# Changing a minibinder against an archaeal histidine phosphatase family protein

The surface this binder covers, on an archaeal histidine phosphatase family protein, is made of short helices and neighboring loops. One side presents arginines and histidines, while the other mixes nonpolar side chains, including a tryptophan, with polar groups. The 76-residue minibinder meets it through its first two helices and the loop between them.

Target sequence: MWHLRTMVTRLVVMRHAESSLDYPGLSDHDRPLSAKGQHDAPRMAQALSDRGWIPELILVSSSRRTIETLEGISPVIDEARIEIRSEIYHAGLSSLSKQLGDLLEDGTTMIIGHNPGSEVLINHLTGLWEVMPAAAVALIEKNGEEWCLIEVLRPEELS

Starting binder sequence: NINEEDFKEIQASIKVILRYKKYGIKVDDEEEFNNFLKRLFDKYNKEGKVGEVLEYMIEKGLITEKDKKLIIDILQ

Co-folded model of the target and the binder:
Amino acid sequence: MWHLRTMVTRLVVMRHAESSLDYPGLSDHDRPLSAKGQHDAPRMAQALSDRGWIPELILVSSSRRTIETLEGISPVIDEARIEIRSEIYHAGLSSLSKQLGDLLEDGTTMIIGHNPGSEVLINHLTGLWEVMPAAAVALIEKNGEEWCLIEVLRPEELS
Amino acid sequence: NINEEDFKEIQASIKVILRYKKYGIKVDDEEEFNNFLKRLFDKYNKEGKVGEVLEYMIEKGLITEKDKKLIIDILQ
Repeated sequence: MWHLRTMVTRLVVMRHAESSLDYPGLSDHDRPLSAKGQHDAPRMAQALSDRGWIPELILVSSSRRTIETLEGISPVIDEARIEIRSEIYHAGLSSLSKQLGDLLEDGTTMIIGHNPGSEVLINHLTGLWEVMPAAAVALIEKNGEEWCLIEVLRPEELS
Repeated sequence: NINEEDFKEIQASIKVILRYKKYGIKVDDEEEFNNFLKRLFDKYNKEGKVGEVLEYMIEKGLITEKDKKLIIDILQ
């Protein structure tokens, strides 16, 4: 007896890690991570790895803080294909929803973006509202036409 | 008048944004939040139509007069 394998679409929505306000002369786009943000990013990546939710594709906003978040997770998630997309920078629902057309149909895709757009996307897909502090990660699985929120990981809730 | 796709995006976004105020939850990056709201209404603000959009949302039962006042205060 052999078993049919169901294709599983997994979406990870990550809000960039905490950014610094210590550089008032920088544009918003160029704001770097804070020391806390640099600490949190690899911890969130380890939490994803521990759950078996390792992305194979990462779509990341062009901003410095989202790129630095990506750099912080890269030691743990080192084989993903990376696509930098300026359309994700402070994206609303329409722009984020267009990114869903590029998800792996059988695999895990991560989007690294910004709030409140990340929370709006999660609510739109799942019907649930979850607060997404900096570095938070939402694990979402598509089953048929249904998007199911599996878990939200937050840096202050990790041990 | 009001583009249907634009309206759906505004509705979905406002639903989430207003929950912070409803439950008294503090926004951790107020500038990011306010800039998102400004961009959400940018097209209608440039045309002087934010009031019309918000009144339409009131007529549909999606927001209250109190919600309209809060949004207008943020957009100023």

All structures and binding outcomes here are computed predictions, and none has been measured. Each variant is built from and compared with the baseline, meaning the best design so far.

## A12L, V16G and R39N

Together, A12L, V16G and R39N severely compromise predicted affinity. In the baseline's first helix, A12 grazes target L93 and V120, and V16 rests against target E119, V120 and N123. In the second helix, R39 hydrogen-bonds to target H90. The variant cannot be placed reliably, so its contacts are unknown. Glycine removes a side chain and tends to loosen helices, making V16G a plausible but unproven cause.

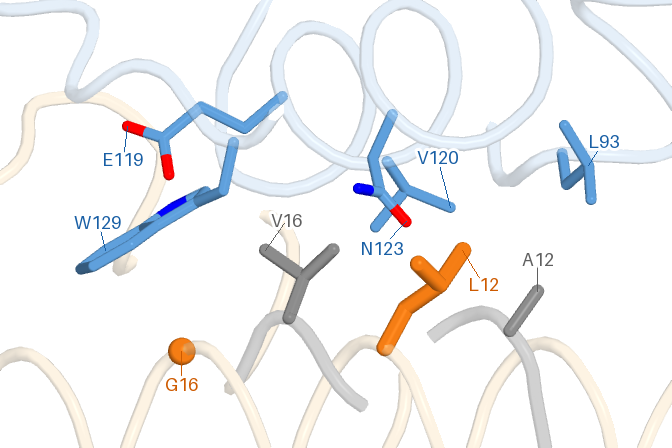
V16G and A12L are overlaid on the baseline pose near target L93, E119, V120, N123 and W129, with old side chains gray, new ones orange and target residues blue. These views use one predicted model apiece and draw its polar contacts as dashes; only those that persist from model to model count as bonds in the text.

## R19E, I25L and F36Y

The variant with R19E, I25L and F36Y is predicted to perform far worse than the baseline. Binder R19 and the loop residue I25 originally lie against target W129, while F36 covers target G92, P116 and G117. No dependable pose emerges. Reversing a charge beside tryptophan, reshaping the loop side chain or pushing a hydroxyl toward the glycines could each contribute.

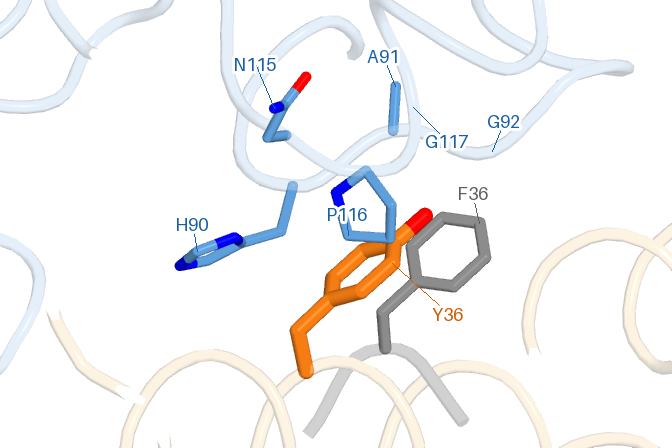
F36Y is overlaid on the baseline pose beside target G92, P116 and G117.

## A12L, E31I and L37V

Combining A12L, E31I and L37V improves predicted affinity. Leucine at 12 settles against target L93, which alanine only brushes. Binder E31 has no steady partner, whereas I31 lies against target D28 and R31. Position 37 makes no lasting contact either way. Target W129 also trades binder Y20, Y23 and I25 for K15 and V16, and binder D29 gains a hydrogen bond to target S19.

Added nonpolar contact may explain the gain, though no single change can be credited. All three enter the baseline.

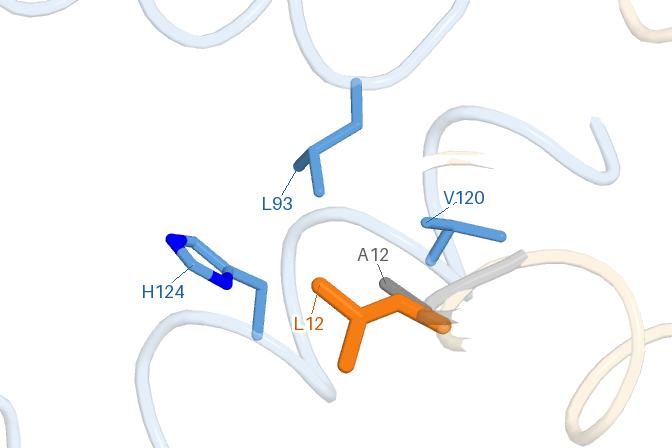
A12L is shown with target L93, V120 and H124.

## E9D

For E9D, the prediction is greatly reduced binding. E9, in the binder's first helix, hydrogen-bonds to the backbone of target L93 and S94. Aspartate keeps the L93 bond and touches G92 but loses S94, while binder F36 loses target G117. The charge is unchanged, so reach appears to matter: a side chain one carbon shorter seems unable to span the same backbone groups.

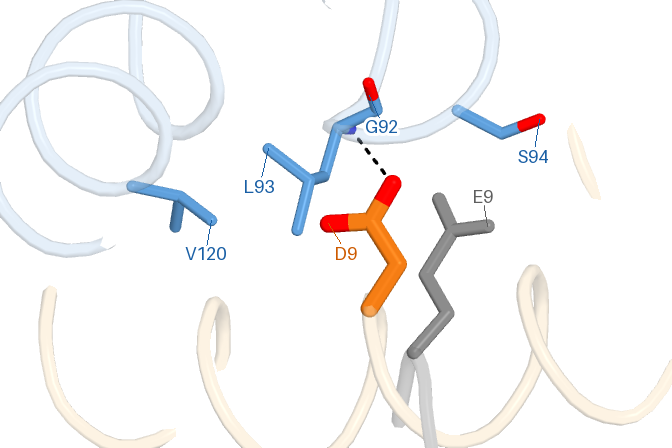
E9D is shown with target G92, L93, S94 and V120.

## R39N

Built from the baseline, the R39N variant is predicted to be the stronger binder. Arginine at this stage leans on target H90 and hydrogen-bonds to the backbone of Y89. Asparagine bonds to the backbone of H90 instead, and binder N35 loses its hydrogen bond to that histidine. A short, neutral amide may suit this loop better than a long, flexible cation.

R39N is carried forward. Its benefit here suggests that it was not responsible for the first variant's loss.

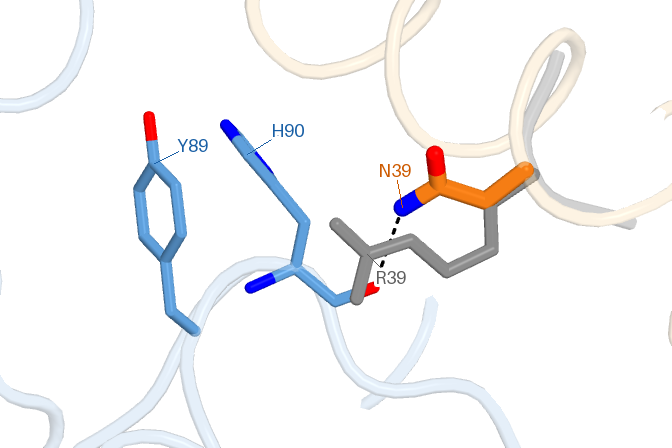
R39N is shown with target Y89 and H90.

## L12S, F33T and K43L

The changes L12S, F33T and K43L sharply compromise expected affinity. In the current baseline, binder L12 contacts target V120 and H124, F33 contacts target P116, and K43 only skims target S94. The variant has no trustworthy placement. Replacing two large nonpolar side chains with small polar ones probably sacrifices buried surface, but the three effects cannot be separated.

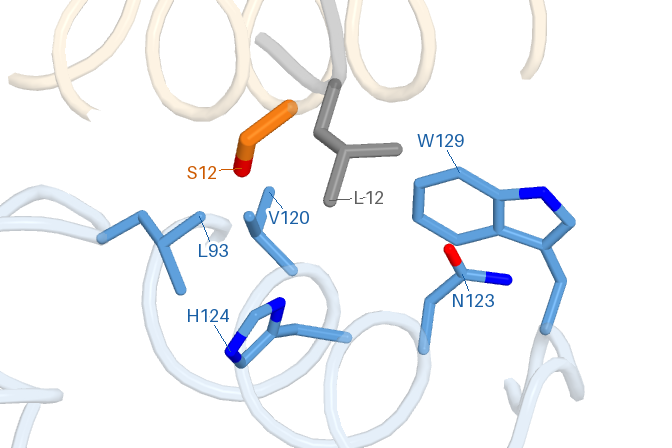
L12S is overlaid on the baseline pose near target L93, V120 and H124.

## F33M

Against the target, F33M is modelled as far inferior to the baseline. Methionine in the second helix still touches target P116, but the preceding binder loop rearranges. Its D28 exchanges a salt bridge with target R15 for one with R31, D29 loses target R31, and I25 loses target V131. The rigid phenyl ring may help position this loop, although the contact at 33 does not itself explain the loss.

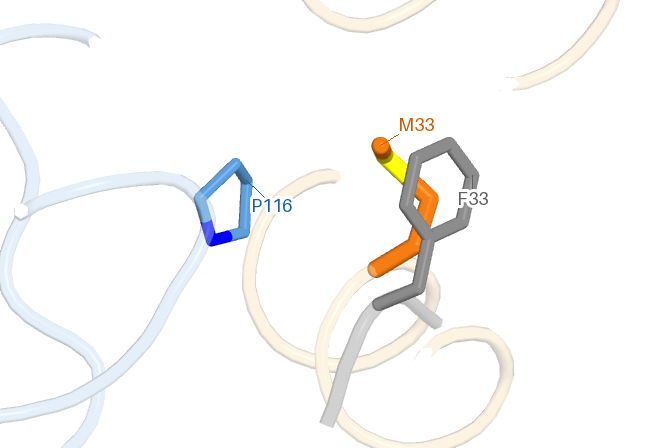
F33M is shown with target P116.

## K8I, I25V and E55D

K8I, I25V and E55D together leave predicted affinity about where it is. Binder K8 rests on target H124, whereas isoleucine only grazes H124 and L93. The smaller valine at 25 still reaches target V131, and position 55, in the third helix, has no steady partner. Binder Y20 gains target N115 and P116, and E32 gains a salt bridge to target R65, while F33 loses P116. These shifts may offset one another, and the baseline stands.

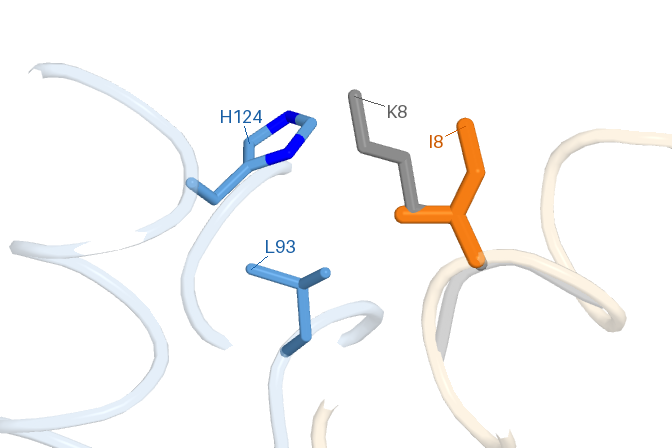
K8I is shown with target L93 and H124.

## V16A

V16A is predicted to make little difference to binding. Binder V16 touches target P116, V120 and W129, and alanine retains only W129. Binder Y20 picks up P116, which may compensate, and alanine favors helices in a way that glycine does not. The change is not kept.

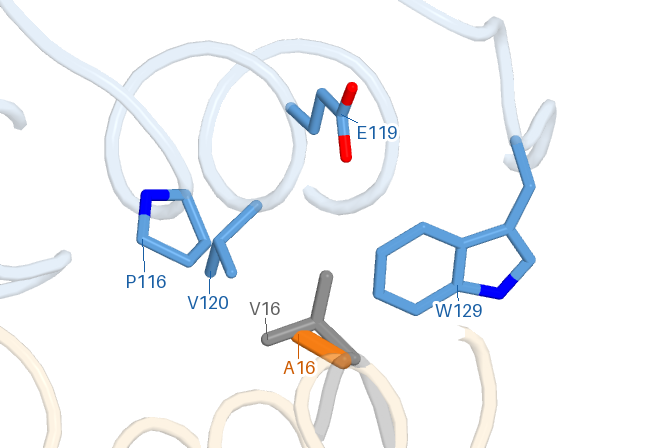
V16A is shown with target P116, E119, V120 and W129.

## E59K

The E59K variant is computed to be neither clearly stronger nor weaker than the baseline. Position 59 lies in the binder's third helix, and neither side chain makes steady contact with the target. That distance probably explains why a charge reversal is tolerated. E59 stays.

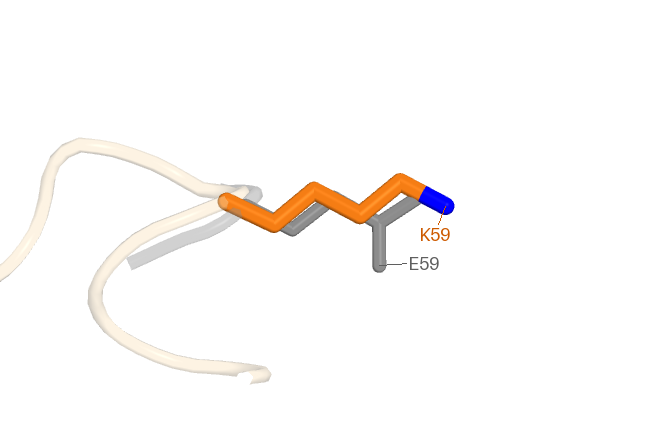
E59K is shown with no target residue close enough to be drawn.

## F36P

The F36P change badly compromises predicted affinity. Binder F36 lies over target P116 and G117, where the lack of a glycine side chain lets a ring approach the backbone. The proline variant yields no credible complex. Proline removes that ring and cannot donate a helical backbone hydrogen bond, so it may damage both the contact and the second helix.

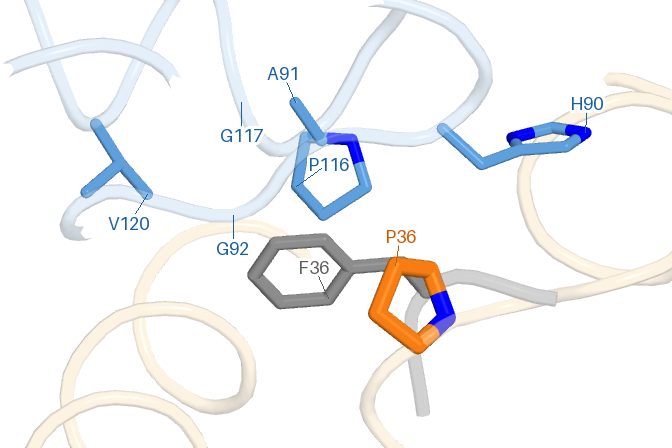
F36P is shown near target G92, P116 and G117.

## V16Y

The V16Y variant is expected to perform much worse than the baseline. Valine sits among target P116, V120 and W129, and with tyrosine the binder's position becomes uncertain. Since alanine is tolerated here, the likely problem is a ring too large for the available space.

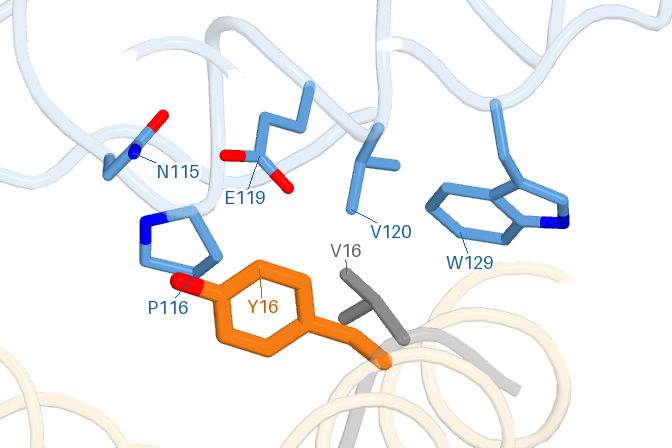
V16Y is shown near target P116, E119, V120 and W129.

## E9Y

E9Y greatly weakens predicted affinity. It removes the carboxylate that bonds to the backbone of target L93 and S94, and no reliable pose remains to inspect. Read alongside E9D, the result suggests that this site needs both the acidic group and the length of glutamate.

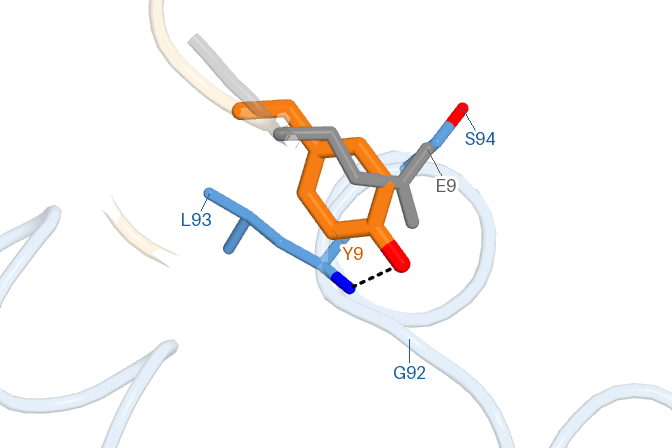
E9Y is shown near target G92, L93 and S94.

## Y20K

For Y20K, the calculation indicates a large drop in binding. Y20, in the binder's first helix, lies against target E119 and hydrogen-bonds to it. Lysine forms a salt bridge instead, but binder K8 loses target H124, V16 loses P116, and E32 no longer rests against H16. An exposed charge pair competes with water and may be a poor substitute for a ring that helps seat the helix.

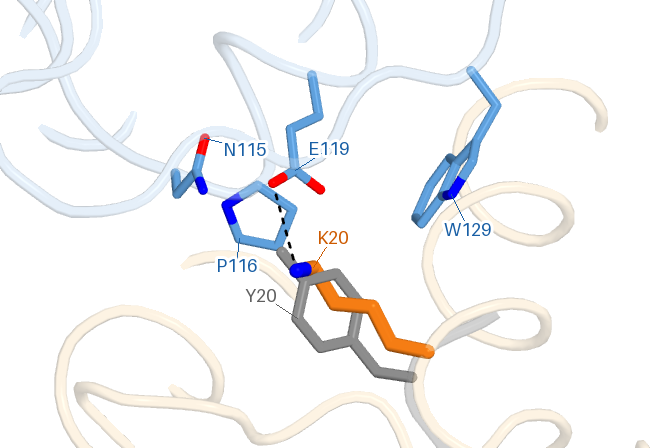
Y20K is shown with target N115, P116, E119 and W129.

## K8I, K15L and V16A

With K8I, K15L and V16A, the binder is predicted to be about as strong as the baseline. I8 again only brushes target L93 and H124. Leucine replaces lysine against target W129, suggesting that position 15 contributes mainly through its hydrocarbon portion. A16 keeps W129 but gives up P116 and V120. Binder Y20 gains target N115 and P116, while E32 loses its hydrogen bond to target H114. None of the changes is kept.

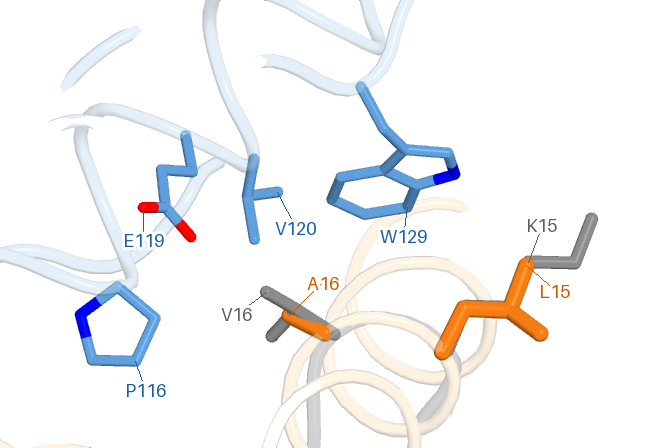
V16A and K15L are shown with target P116, E119, V120 and W129.

## K8I, E47Q and L70I

The set K8I, E47Q and L70I spares predicted affinity without improving it. Position 8 again trades its contact with target H124 for a glancing one with H124 and L93. Positions 47 and 70, in the binder's second and fourth helices, have no steady target partners before or after. Their conservative replacements seem easy to accommodate, and the baseline is retained.

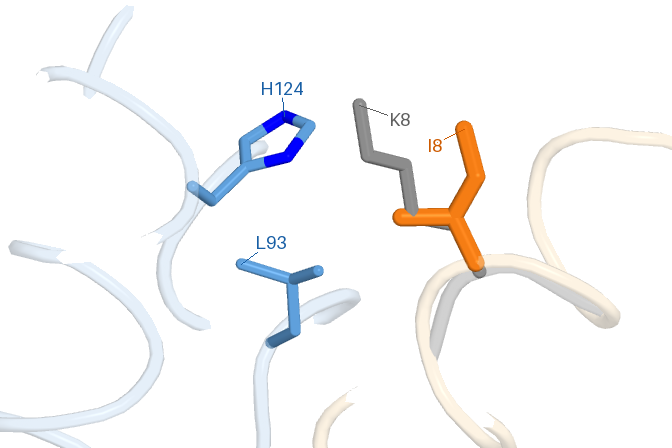
K8I is shown with target L93 and H124.

## I31K, E32S and F33M

The variant carrying I31K, E32S and F33M is predicted to fall far below the baseline, and it cannot be positioned with confidence. Binder E32 normally forms a salt bridge with target R15 and hydrogen bonds with H16, H114 and the N115 backbone, a network that serine is probably too short to maintain. I31K puts a positive charge near target R31, though also near target D28. Because F33M, beside target P116, is very costly alone, the effects of the other two remain uncertain.

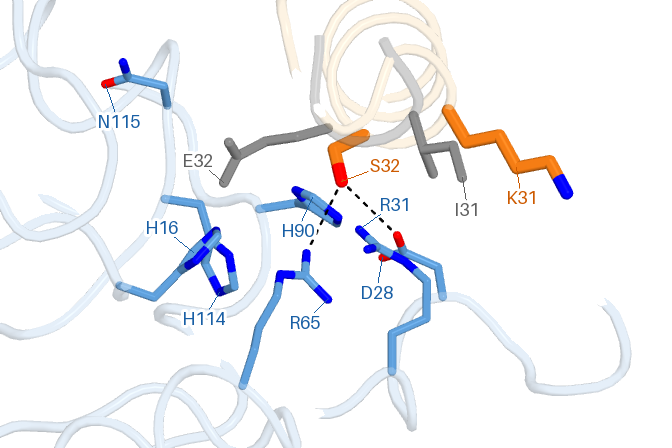
E32S and I31K are shown near target H16, D28, R31, H114 and N115.

## The resulting design

The best design carries A12L, E31I, L37V and R39N. Its interface is modelled with confidence, and it is predicted to bind far better than the starting design.

Final binder sequence: NINEEDFKEIQLSIKVILRYKKYGIKVDDEIEFNNFVKNLFDKYNKEGKVGEVLEYMIEKGLITEKDKKLIIDILQ

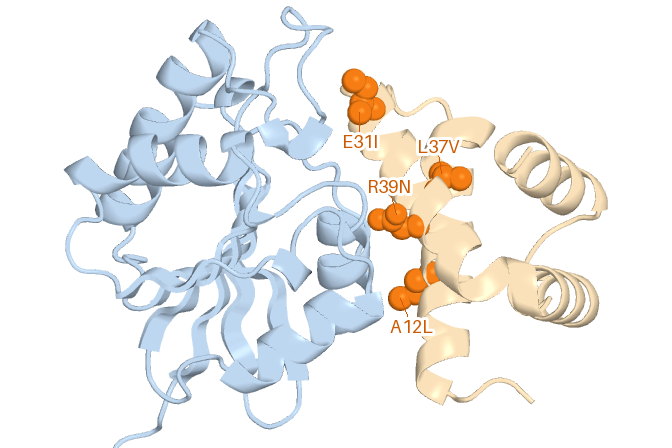
The whole complex shows the target in pale blue and the binder in pale orange, with side chains that differ from the start as orange spheres.

## What the target wants from a binder

Along the binder's first helix, the predictions favor glutamate at 9 for the target's L93 and S94 backbone, a small nonpolar residue at 16, and tyrosine at 20 against target E119. Leucine at 12, near target V120 and H124, is supported only by combined changes. Positions 8 and 15 appear more permissive.

In the second helix, they favor phenylalanine at 33 and 36 around target P116, and asparagine at 39 for the H90 backbone. Isoleucine at 31 belongs to an improved combination. Binder D28, D29 and E32 complement target R15, R31 and nearby histidines, although their individual importance is untested.

The predictions argue against aspartate or tyrosine at 9, bulk at 16, lysine at 20, methionine at 33 and proline at 36. A new salt bridge or a conservative-looking change is no assurance of better predicted binding, because length and shape appear to matter here as much as charge.